# Fitting a helical minibinder to a PDC sensor domain

How does a small helical protein hold on to a surface that is part grease and part charge? This site on a PDC sensor domain-containing protein from Clostridium mixes hydrophobic strands with exposed tyrosines, prolines, charged side chains and both ends of the chain. A binder has to cover the nonpolar parts without stranding polar groups.

The target sequence: MATLKKIAENSSFITMDYAKATPVLLSEIKKYPYFELIALMQKDGLRKAITLDYSEDEVYVNFSHRPYFKEAISGKDFISEPYISVDTNSYCIAMSVPIKSETNQILGILMADLKL

The starting binder, 94 residues long: GRPLTRAERRRRRRLRREVYREGAGEPLRRLVDRWRREAEAYRRELRETYGITDEAEIDALAREYLEQRGFNFAEVRAFAVRLVELYEAAFARS

In silico complex, binder last:
Amino acid sequence: MATLKKIAENSSFITMDYAKATPVLLSEIKKYPYFELIALMQKDGLRKAITLDYSEDEVYVNFSHRPYFKEAISGKDFISEPYISVDTNSYCIAMSVPIKSETNQILGILMADLKL
Amino acid sequence: GRPLTRAERRRRRRLRREVYREGAGEPLRRLVDRWRREAEAYRRELRETYGITDEAEIDALAREYLEQRGFNFAEVRAFAVRLVELYEAAFARS
Repeated sequence: MATLKKIAENSSFITMDYAKATPVLLSEIKKYPYFELIALMQKDGLRKAITLDYSEDEVYVNFSHRPYFKEAISGKDFISEPYISVDTNSYCIAMSVPIKSETNQILGILMADLKL
Repeated sequence: GRPLTRAERRRRRRLRREVYREGAGEPLRRLVDRWRREAEAYRRELRETYGITDEAEIDALAREYLEQRGFNFAEVRAFAVRLVELYEAAFARS
């Protein structure tokens, strides 16, 4: 959790921009390769960036129904029950944390999968 | 930019094996492997036989199915939390 919280502090995520966030996520997953993926999602659950080799359109999927989203968007650091990632078809645990503005407003979440 | 290279993915697999060994997770690994196979089979049945397309519904049904068969989601989650701690400790010392 501490690692994901540190990554989430990067100001590049505040604008929820695919092109700005993606290089940061790719750099971070190389530093911490035990993550299966890292993804950024905005306040309504729409994914804006992910470390997988997707076209921009493939990135934009809504995950508002996921417990890891619901918990993190409420301001909580969260570790999920085991689930199957639709992206990797792997059994994994999701870790999620809020992305906050300078004024402490929740703009979205950062999440990562750990493969079991 | 690209995600992890083939060599980096191989390193990740080795790291996971080492962390599982350190975490004394071998019995739980076998449980998770069986759970994965059973869940995949049931999810396929839901999609192909029953025509269910809503992923949230599939997730809920598969979870209920595995729970009825005795899989302990809380135990697996507790082990996963320990794995996170072991990974973070390993990288804090570098």

All structures here are computed, and so is every verdict on whether binding rises, falls or holds steady. Each variant makes swaps in the binder and is compared with the working design, the best one so far.

## Helices 2 and 4 and the target's strands

What happens on swapping arginine 36 to asparagine, alanine 80 to methionine and tyrosine 87 to glutamine? The result is a large predicted loss. Originally these positions meet the target's Tyr91, Ile93, and Tyr34 and Leu114, respectively. The variant cannot be placed reliably, so crowding at 80 and the missing ring at 87 are only suspects.

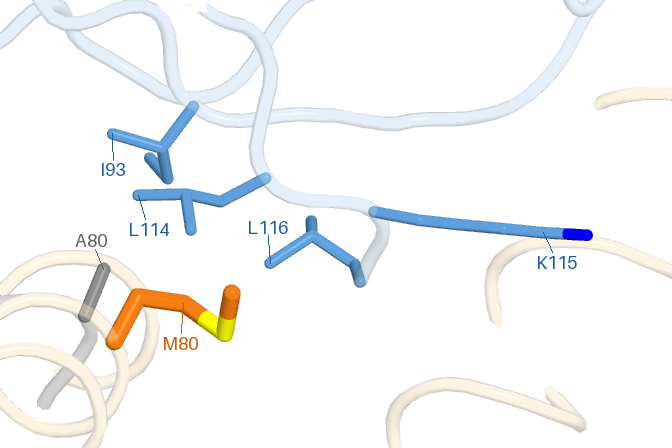
Alanine 80 to methionine near target Ile93 and Leu114, with the old side chain gray, the new one orange and target residues blue. Throughout, dashed lines are the polar contacts of just the one model drawn; the discussion ignores those that don't recur across predictions.

How about tryptophan 35 to phenylalanine, arginine 36 to alanine and arginine 43 to lysine, all in helix 2? Predicted binding is about unchanged, and the working design stays. Ala36 still reaches target Tyr91, suggesting that this contact needs no long side chain. Position 35 gives up only a marginal contact, while Lys43 sits near the like charge of target Arg66.

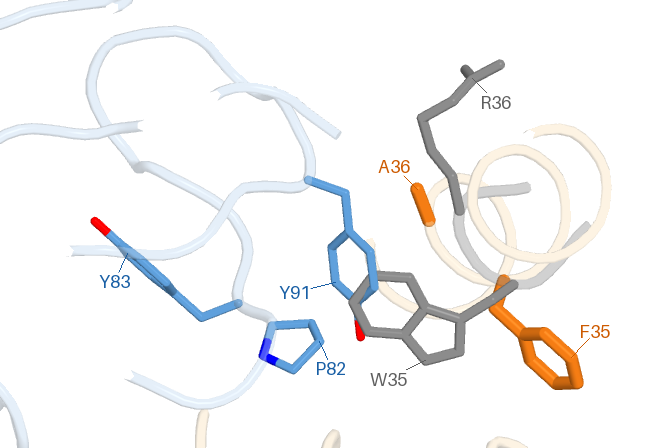
Arginine 36 to alanine and tryptophan 35 to phenylalanine, with target Pro82, Tyr83 and Tyr91.

And tryptophan 35 to alanine, arginine 43 to phenylalanine and alanine 80 to tryptophan? The calculation disfavors them. Phe43 meets target Ile84 and Asn89, and Trp80 spreads from target Ile93 to Pro82, Tyr91, Cys92 and Leu116. But binder Glu8 loses its salt bridge to target Lys30, so the added bulk may disturb the fit elsewhere.

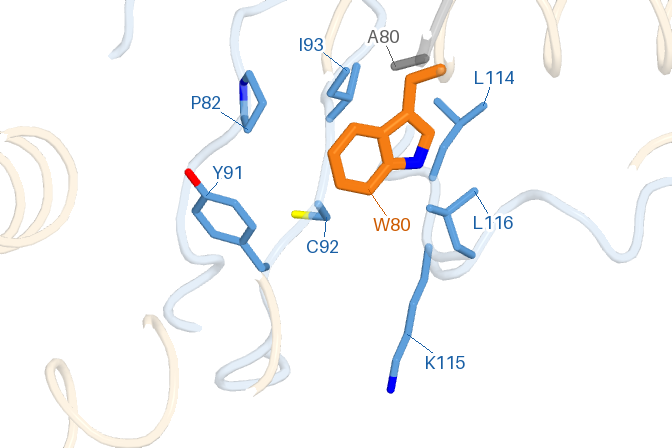
Alanine 80 to tryptophan among target Pro82, Tyr91, Ile93 and Leu116.

## The binder's opening loop and helices 1 and 3

Does arginine 2 to valine matter? Predicted binding hardly moves, and the swap is not kept. Either side chain only grazes target Leu26 and Lys30, as might be expected at the tip of a loop.

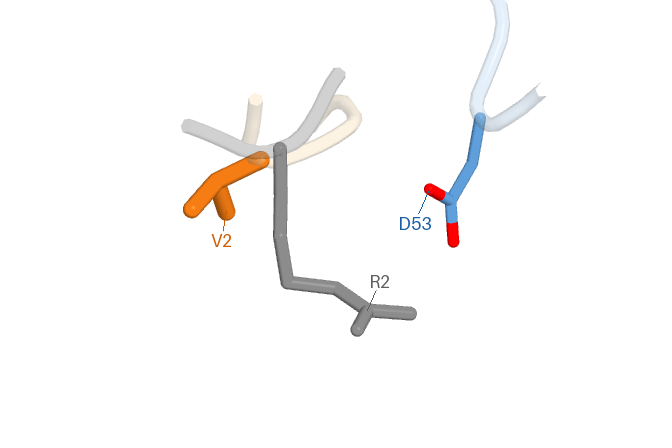
Arginine 2 to valine, with target Asp53.

What about arginine 16 to phenylalanine in helix 1? This is a predicted gain, and it enters the working design. The arginine hydrogen-bonds to the backbone of target Leu116 but lies near the positive Lys115. Phenylalanine rests against target Pro33, Tyr34 and Lys115, probably replacing charge repulsion with useful nonpolar contact.

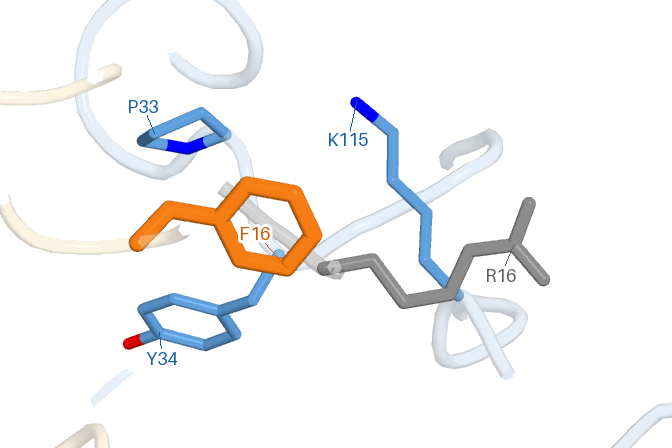
Arginine 16 to phenylalanine beside target Pro33, Tyr34 and Lys115, with the old binder laid onto the new pose.

How do phenylalanine 16 to lysine, aspartate 59 to arginine and arginine 63 to tyrosine fare? They are predicted to diminish binding sharply. Lys16 leaves the target's Pro33 and Tyr34 for the Leu116 backbone. Helix 3 loses its salt bridges to target Arg66 and Glu81, and although Arg59 finds target Ile84 and Val86, the binder shifts position.

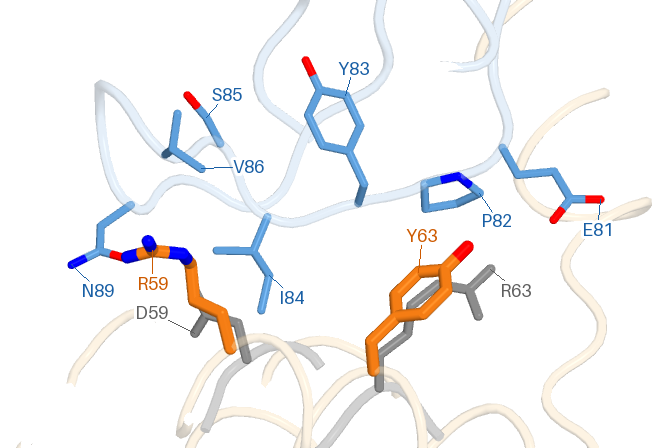
Aspartate 59 to arginine and arginine 63 to tyrosine along target Glu81 to Val86, with the old binder laid onto the new pose.

## The target's N-terminus and Pro33 loop

What follows from tyrosine 20 to phenylalanine, phenylalanine 73 to glutamate and glutamate 88 to alanine? The model finds this variant far less likely to bind and settles on no clear complex. In the working design, Tyr20 hydrogen-bonds to target Leu116, Phe73 lies against target Glu81 and Pro82, and Glu88 bonds to the backbone of the target's first three residues. The swaps remove those hydrogen-bonding groups and could bring two acids together.

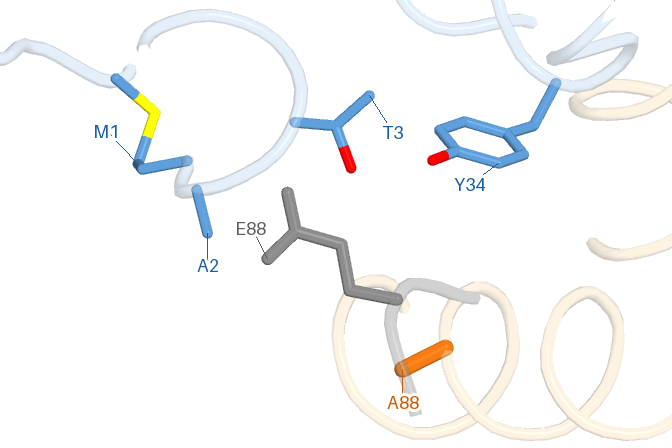
Glutamate 88 to alanine near target Met1, Ala2 and Thr3, with the variant laid onto the earlier pose.

What of aspartate 59 to serine, glutamate 88 to proline and phenylalanine 91 to leucine? The predicted loss is large, with no dependable structure. At stake are Asp59's salt bridge to target Arg66, Glu88's hold on the target's N-terminus, and Phe91's contact with target Pro33 and Tyr34. Proline may also distort helix 4.

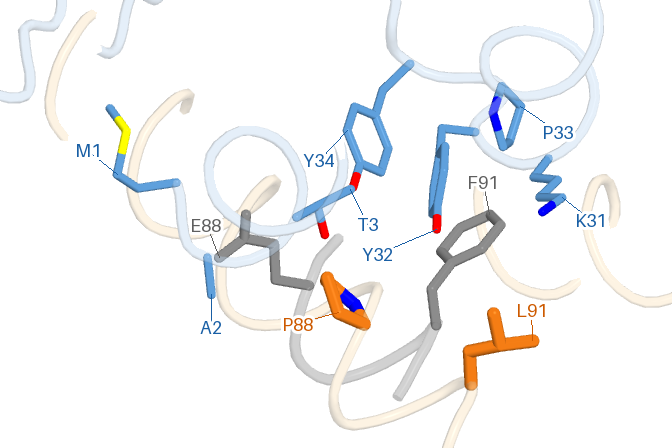
Glutamate 88 to proline and phenylalanine 91 to leucine, with target Met1 to Thr3 and Lys31 to Tyr34.

What does arginine 12 to histidine do alone? It is predicted to bind far worse. Histidine keeps the hydrogen bond to the target's Lys31 backbone but loses the snug fit against Lys31 and Pro33. Binder Arg9 and Tyr20 also lose contacts, so helix 1 may sit less well in this particular design.

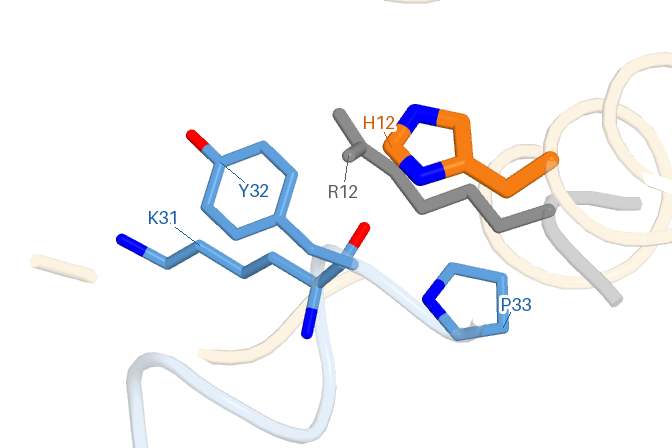
Arginine 12 to histidine beside target Lys31, Tyr32 and Pro33.

How does the binder take leucine 4 to glutamate, arginine 63 to asparagine and phenylalanine 91 to leucine? The calculation strongly disfavors the set and yields no trustworthy arrangement. The original residues touch target Lys31, pair with target Glu81, and cover target Pro33 and Tyr34, respectively. Any of the three swaps could be responsible.

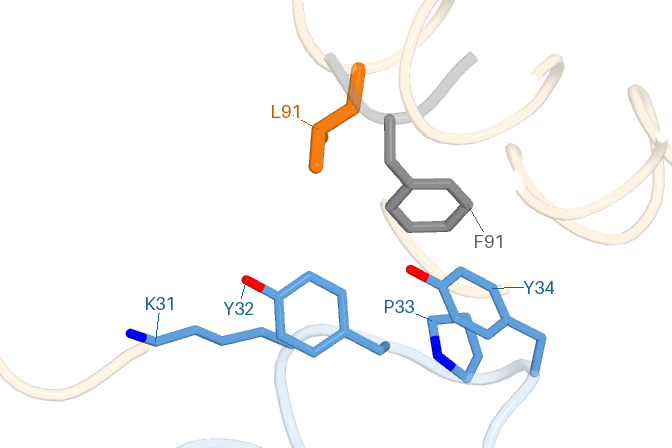
Phenylalanine 91 to leucine near target Tyr32, Pro33 and Tyr34.

## Around the target's Arg66, Ile79 and Tyr91

What comes of aspartate 33 to arginine, alanine 56 to glutamate and arginine 63 to histidine? They are predicted to boost binding, and all three join the working design. Glu56, in helix 3, hydrogen-bonds to target His65 and forms a salt bridge with Arg66, where alanine hardly reached. Binder Trp35 also settles against target Pro82, Tyr83 and Tyr91. His63 gives up the salt bridge to target Glu81 and position 33 stays off the interface, making Glu56 the likeliest contributor, though it is not tested alone.

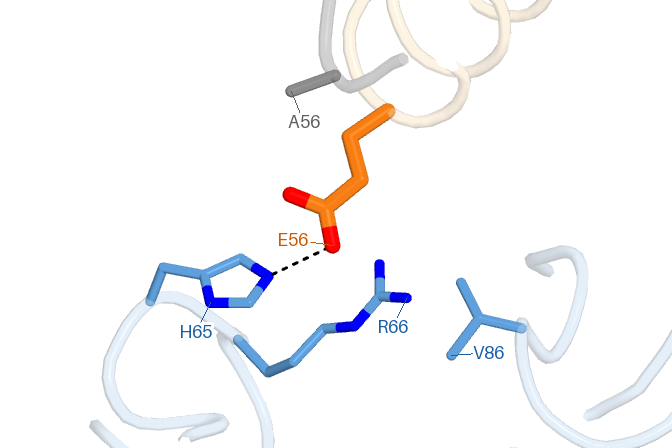
Alanine 56 to glutamate with target His65, Arg66 and Val86, with the old binder laid onto the new pose.

Now what about arginine 12 to histidine, valine 81 to isoleucine and valine 84 to leucine? This variant is predicted to bind worse. His12 and Ile81 keep their predecessors' partners, and Leu84 adds target Tyr34 to Met95. Binder Tyr20 slips off target Leu116, but the contacts offer no clear explanation.

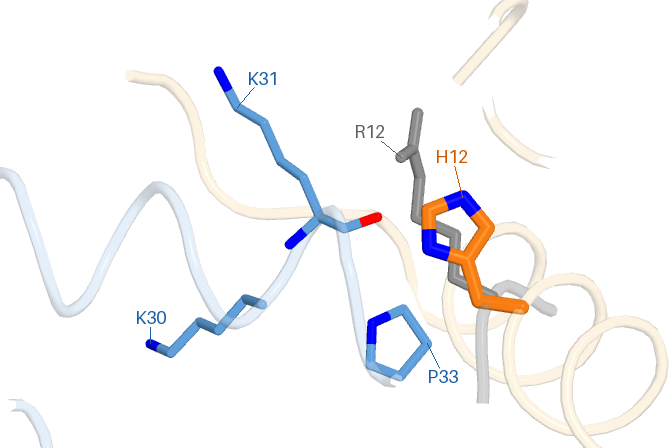
Arginine 12 to histidine with target Lys30, Lys31 and Pro33.

Where do phenylalanine 16 to tyrosine, arginine 43 to lysine and arginine 77 to methionine lead? To a predicted loss. Tyr16 keeps the ring contacts, but Lys43 lets go of target Ile84, and methionine cannot make Arg77's hydrogen bonds to the backbone of target Ile79 and Ser80. Binder Glu56 also loses its polar bonds, which may add to the cost.

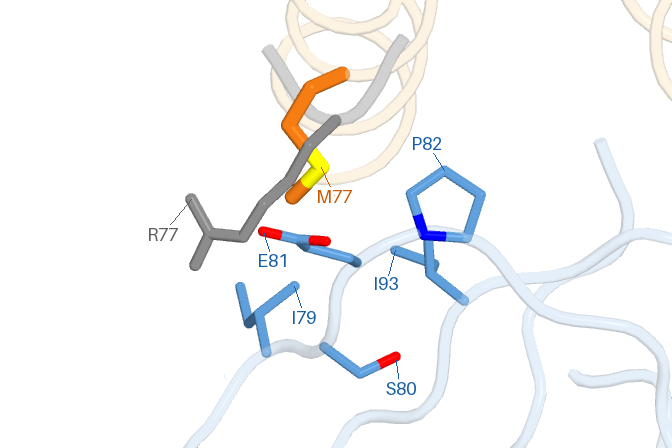
Arginine 77 to methionine beside target Ile79, Ser80, Glu81 and Pro82.

And arginine 36 to valine, glutamate 40 to methionine and glutamate 56 to threonine? Binding is predicted to fall steeply. Met40 gains target Ile84, Asn89 and Tyr91, while Val36 only brushes Tyr91. Threonine, short and uncharged, loses target His65 and Arg66, a loss that the new nonpolar contacts apparently cannot offset.

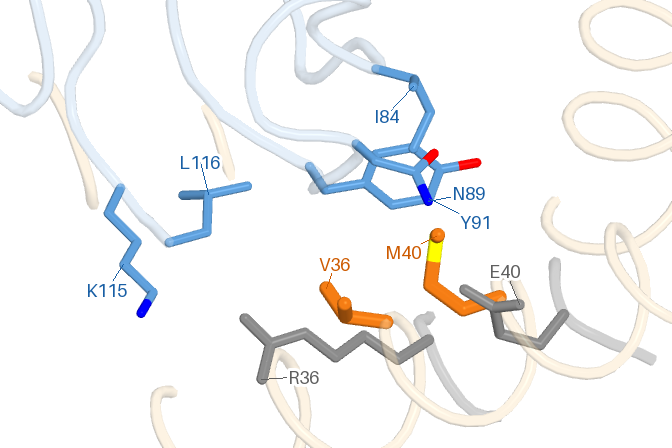
Arginine 36 to valine and glutamate 40 to methionine near target Ile84, Asn89 and Tyr91.

## The target's Tyr34 patch and Ile84 strand

What is the effect of arginine 12 to histidine, threonine 49 to arginine and phenylalanine 91 to alanine? By the model, the variant is much less likely to bind. His12 retains only target Pro33, and position 49 remains out of contact. Alanine abandons the target's Tyr32, Pro33 and Tyr34, plausibly because it is too small to cover them.

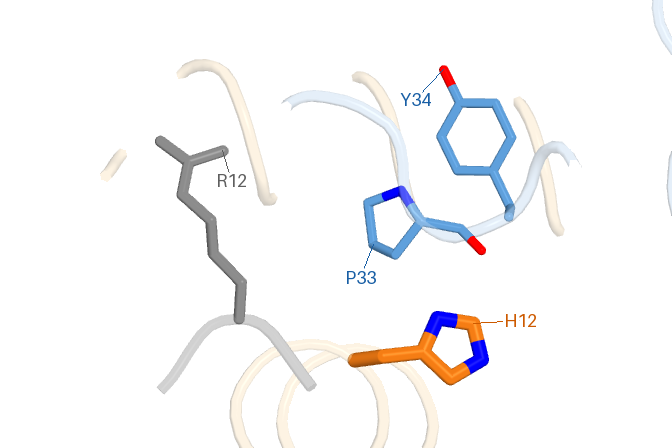
Arginine 12 to histidine near target Pro33 and Tyr34, with the old binder laid onto the new pose.

How do leucine 4 to aspartate, valine 81 to tyrosine and tyrosine 87 to tryptophan turn out? They bring a large predicted loss and leave the binder's placement uncertain. Leu4's contact with target Lys31 may suffer, and the larger rings may not fit where Val81 meets target Ile79 and Tyr87 meets target Tyr34 and Leu114.

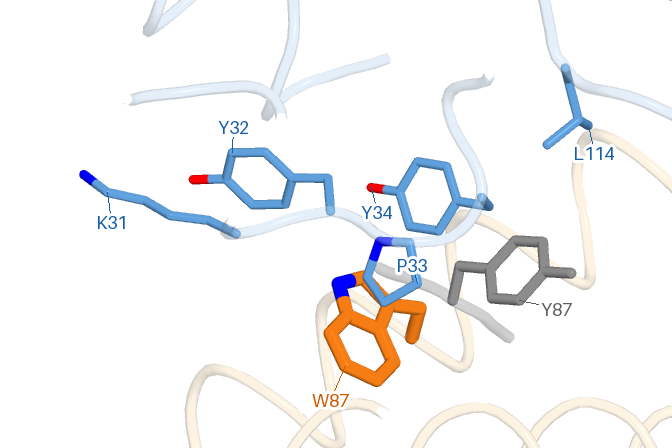
Tyrosine 87 to tryptophan near target Tyr34 and Leu114.

What happens with arginine 12 to histidine, aspartate 59 to arginine and valine 84 to leucine? The calculation favors this set, which becomes the working design. Where aspartate now only skims target Ile84, Arg59 stretches along Ile84, Ser85 and Val86, hydrogen-bonding to the first two backbones and to Asn89. His12 preserves the old contacts, and Leu84 adds target Tyr34. Since His12 and Leu84 lost ground alongside Ile81, Arg59 is the probable source of the gain. It too appeared in an earlier predicted loss, so context seems to matter.

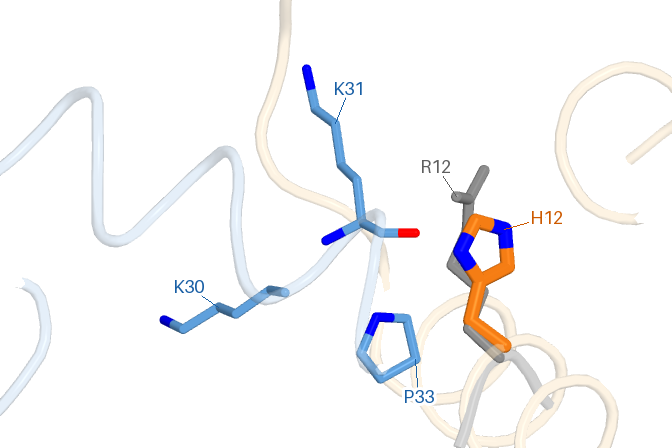
Arginine 12 to histidine against target Lys30, Lys31 and Pro33.

What about phenylalanine 16 to arginine, tyrosine 20 to phenylalanine and phenylalanine 91 to glutamate? Predicted binding drops heavily. Phe20 leans on target Leu116, but Arg16 turns toward the target's C-terminal backbone and Glu91 scarcely reaches target Tyr32 and Tyr34. The patch around target Pro33 loses both phenylalanines, and charged replacements probably suit it poorly.

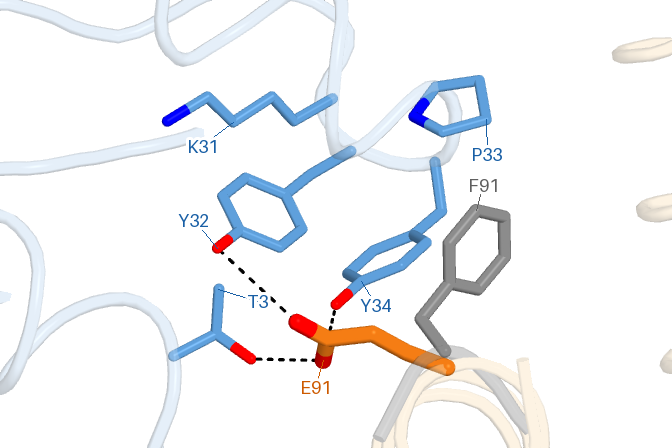
Phenylalanine 91 to glutamate beside target Tyr32, Pro33 and Tyr34.

How do histidine 12 to arginine, tryptophan 35 to phenylalanine and arginine 59 to asparagine compare? They are predicted to diminish binding. Position 12 keeps its partners, but Phe35 holds only target Tyr91, dropping Pro82, Tyr83 and Ile84. Asn59 touches target Ile84 without arginine's hydrogen bonds. Both smaller side chains seem to lack the reach.

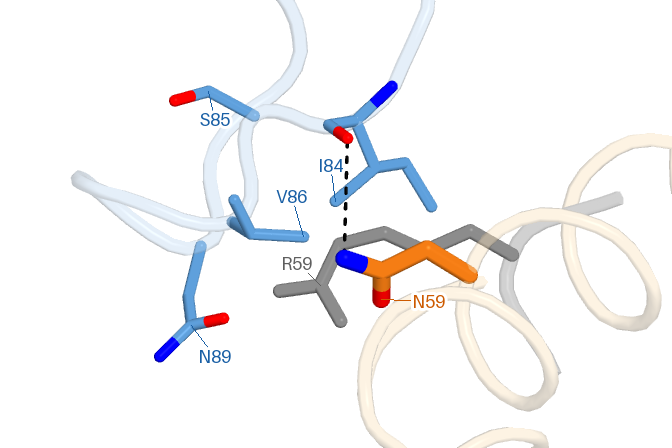
Arginine 59 to asparagine along target Ile84, Ser85, Val86 and Asn89.

## What this target wants

The best design carries His12, Phe16, Arg33, Glu56, Arg59, His63 and Leu84. It is predicted to bind far better than the start, with a confidently modelled interface.

Its sequence: GRPLTRAERRRHRRLFREVYREGAGEPLRRLVRRWRREAEAYRRELRETYGITDEEEIRALAHEYLEQRGFNFAEVRAFAVRLLELYEAAFARS

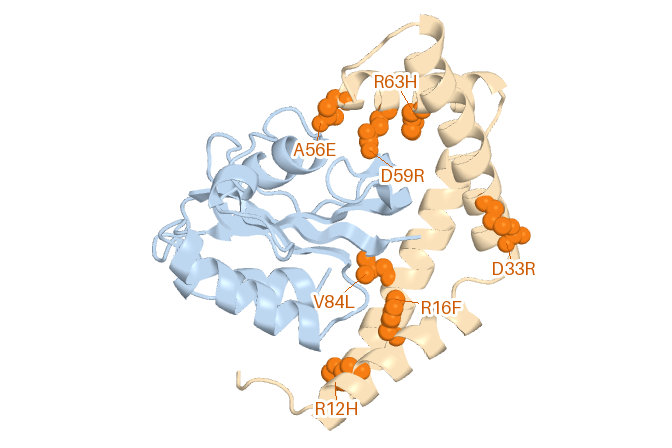
The final complex, with the target pale blue, the binder pale orange and side chains that differ from the start as orange spheres.

The predictions favor aromatic cover for the target's Pro33 and Tyr34, supplied by binder Phe16, Tyr87 and Phe91. Only Phe16 is shown to give a predicted gain on its own. Binder Trp35 covers target Pro82 and Tyr91, while the compact Ala80, Val81 and Leu84 meet target Ile93, Ile79 and Met95.

Around these, the predictions favor long polar side chains on the binder: Glu56 for target His65 and Arg66, Arg59 for the Ile84 strand, Arg77 for the Ile79 loop and Glu88 for the N-terminus. Position 2 looks tolerant, and histidine at 12 depends on its company.

The calculations argue against a positive charge at binder position 16. More tentatively, since these swaps came in groups, they also disfavor bulk at 80 and 81, replacing Tyr87 or Phe91, and shortening the polar side chains that anchor the rim.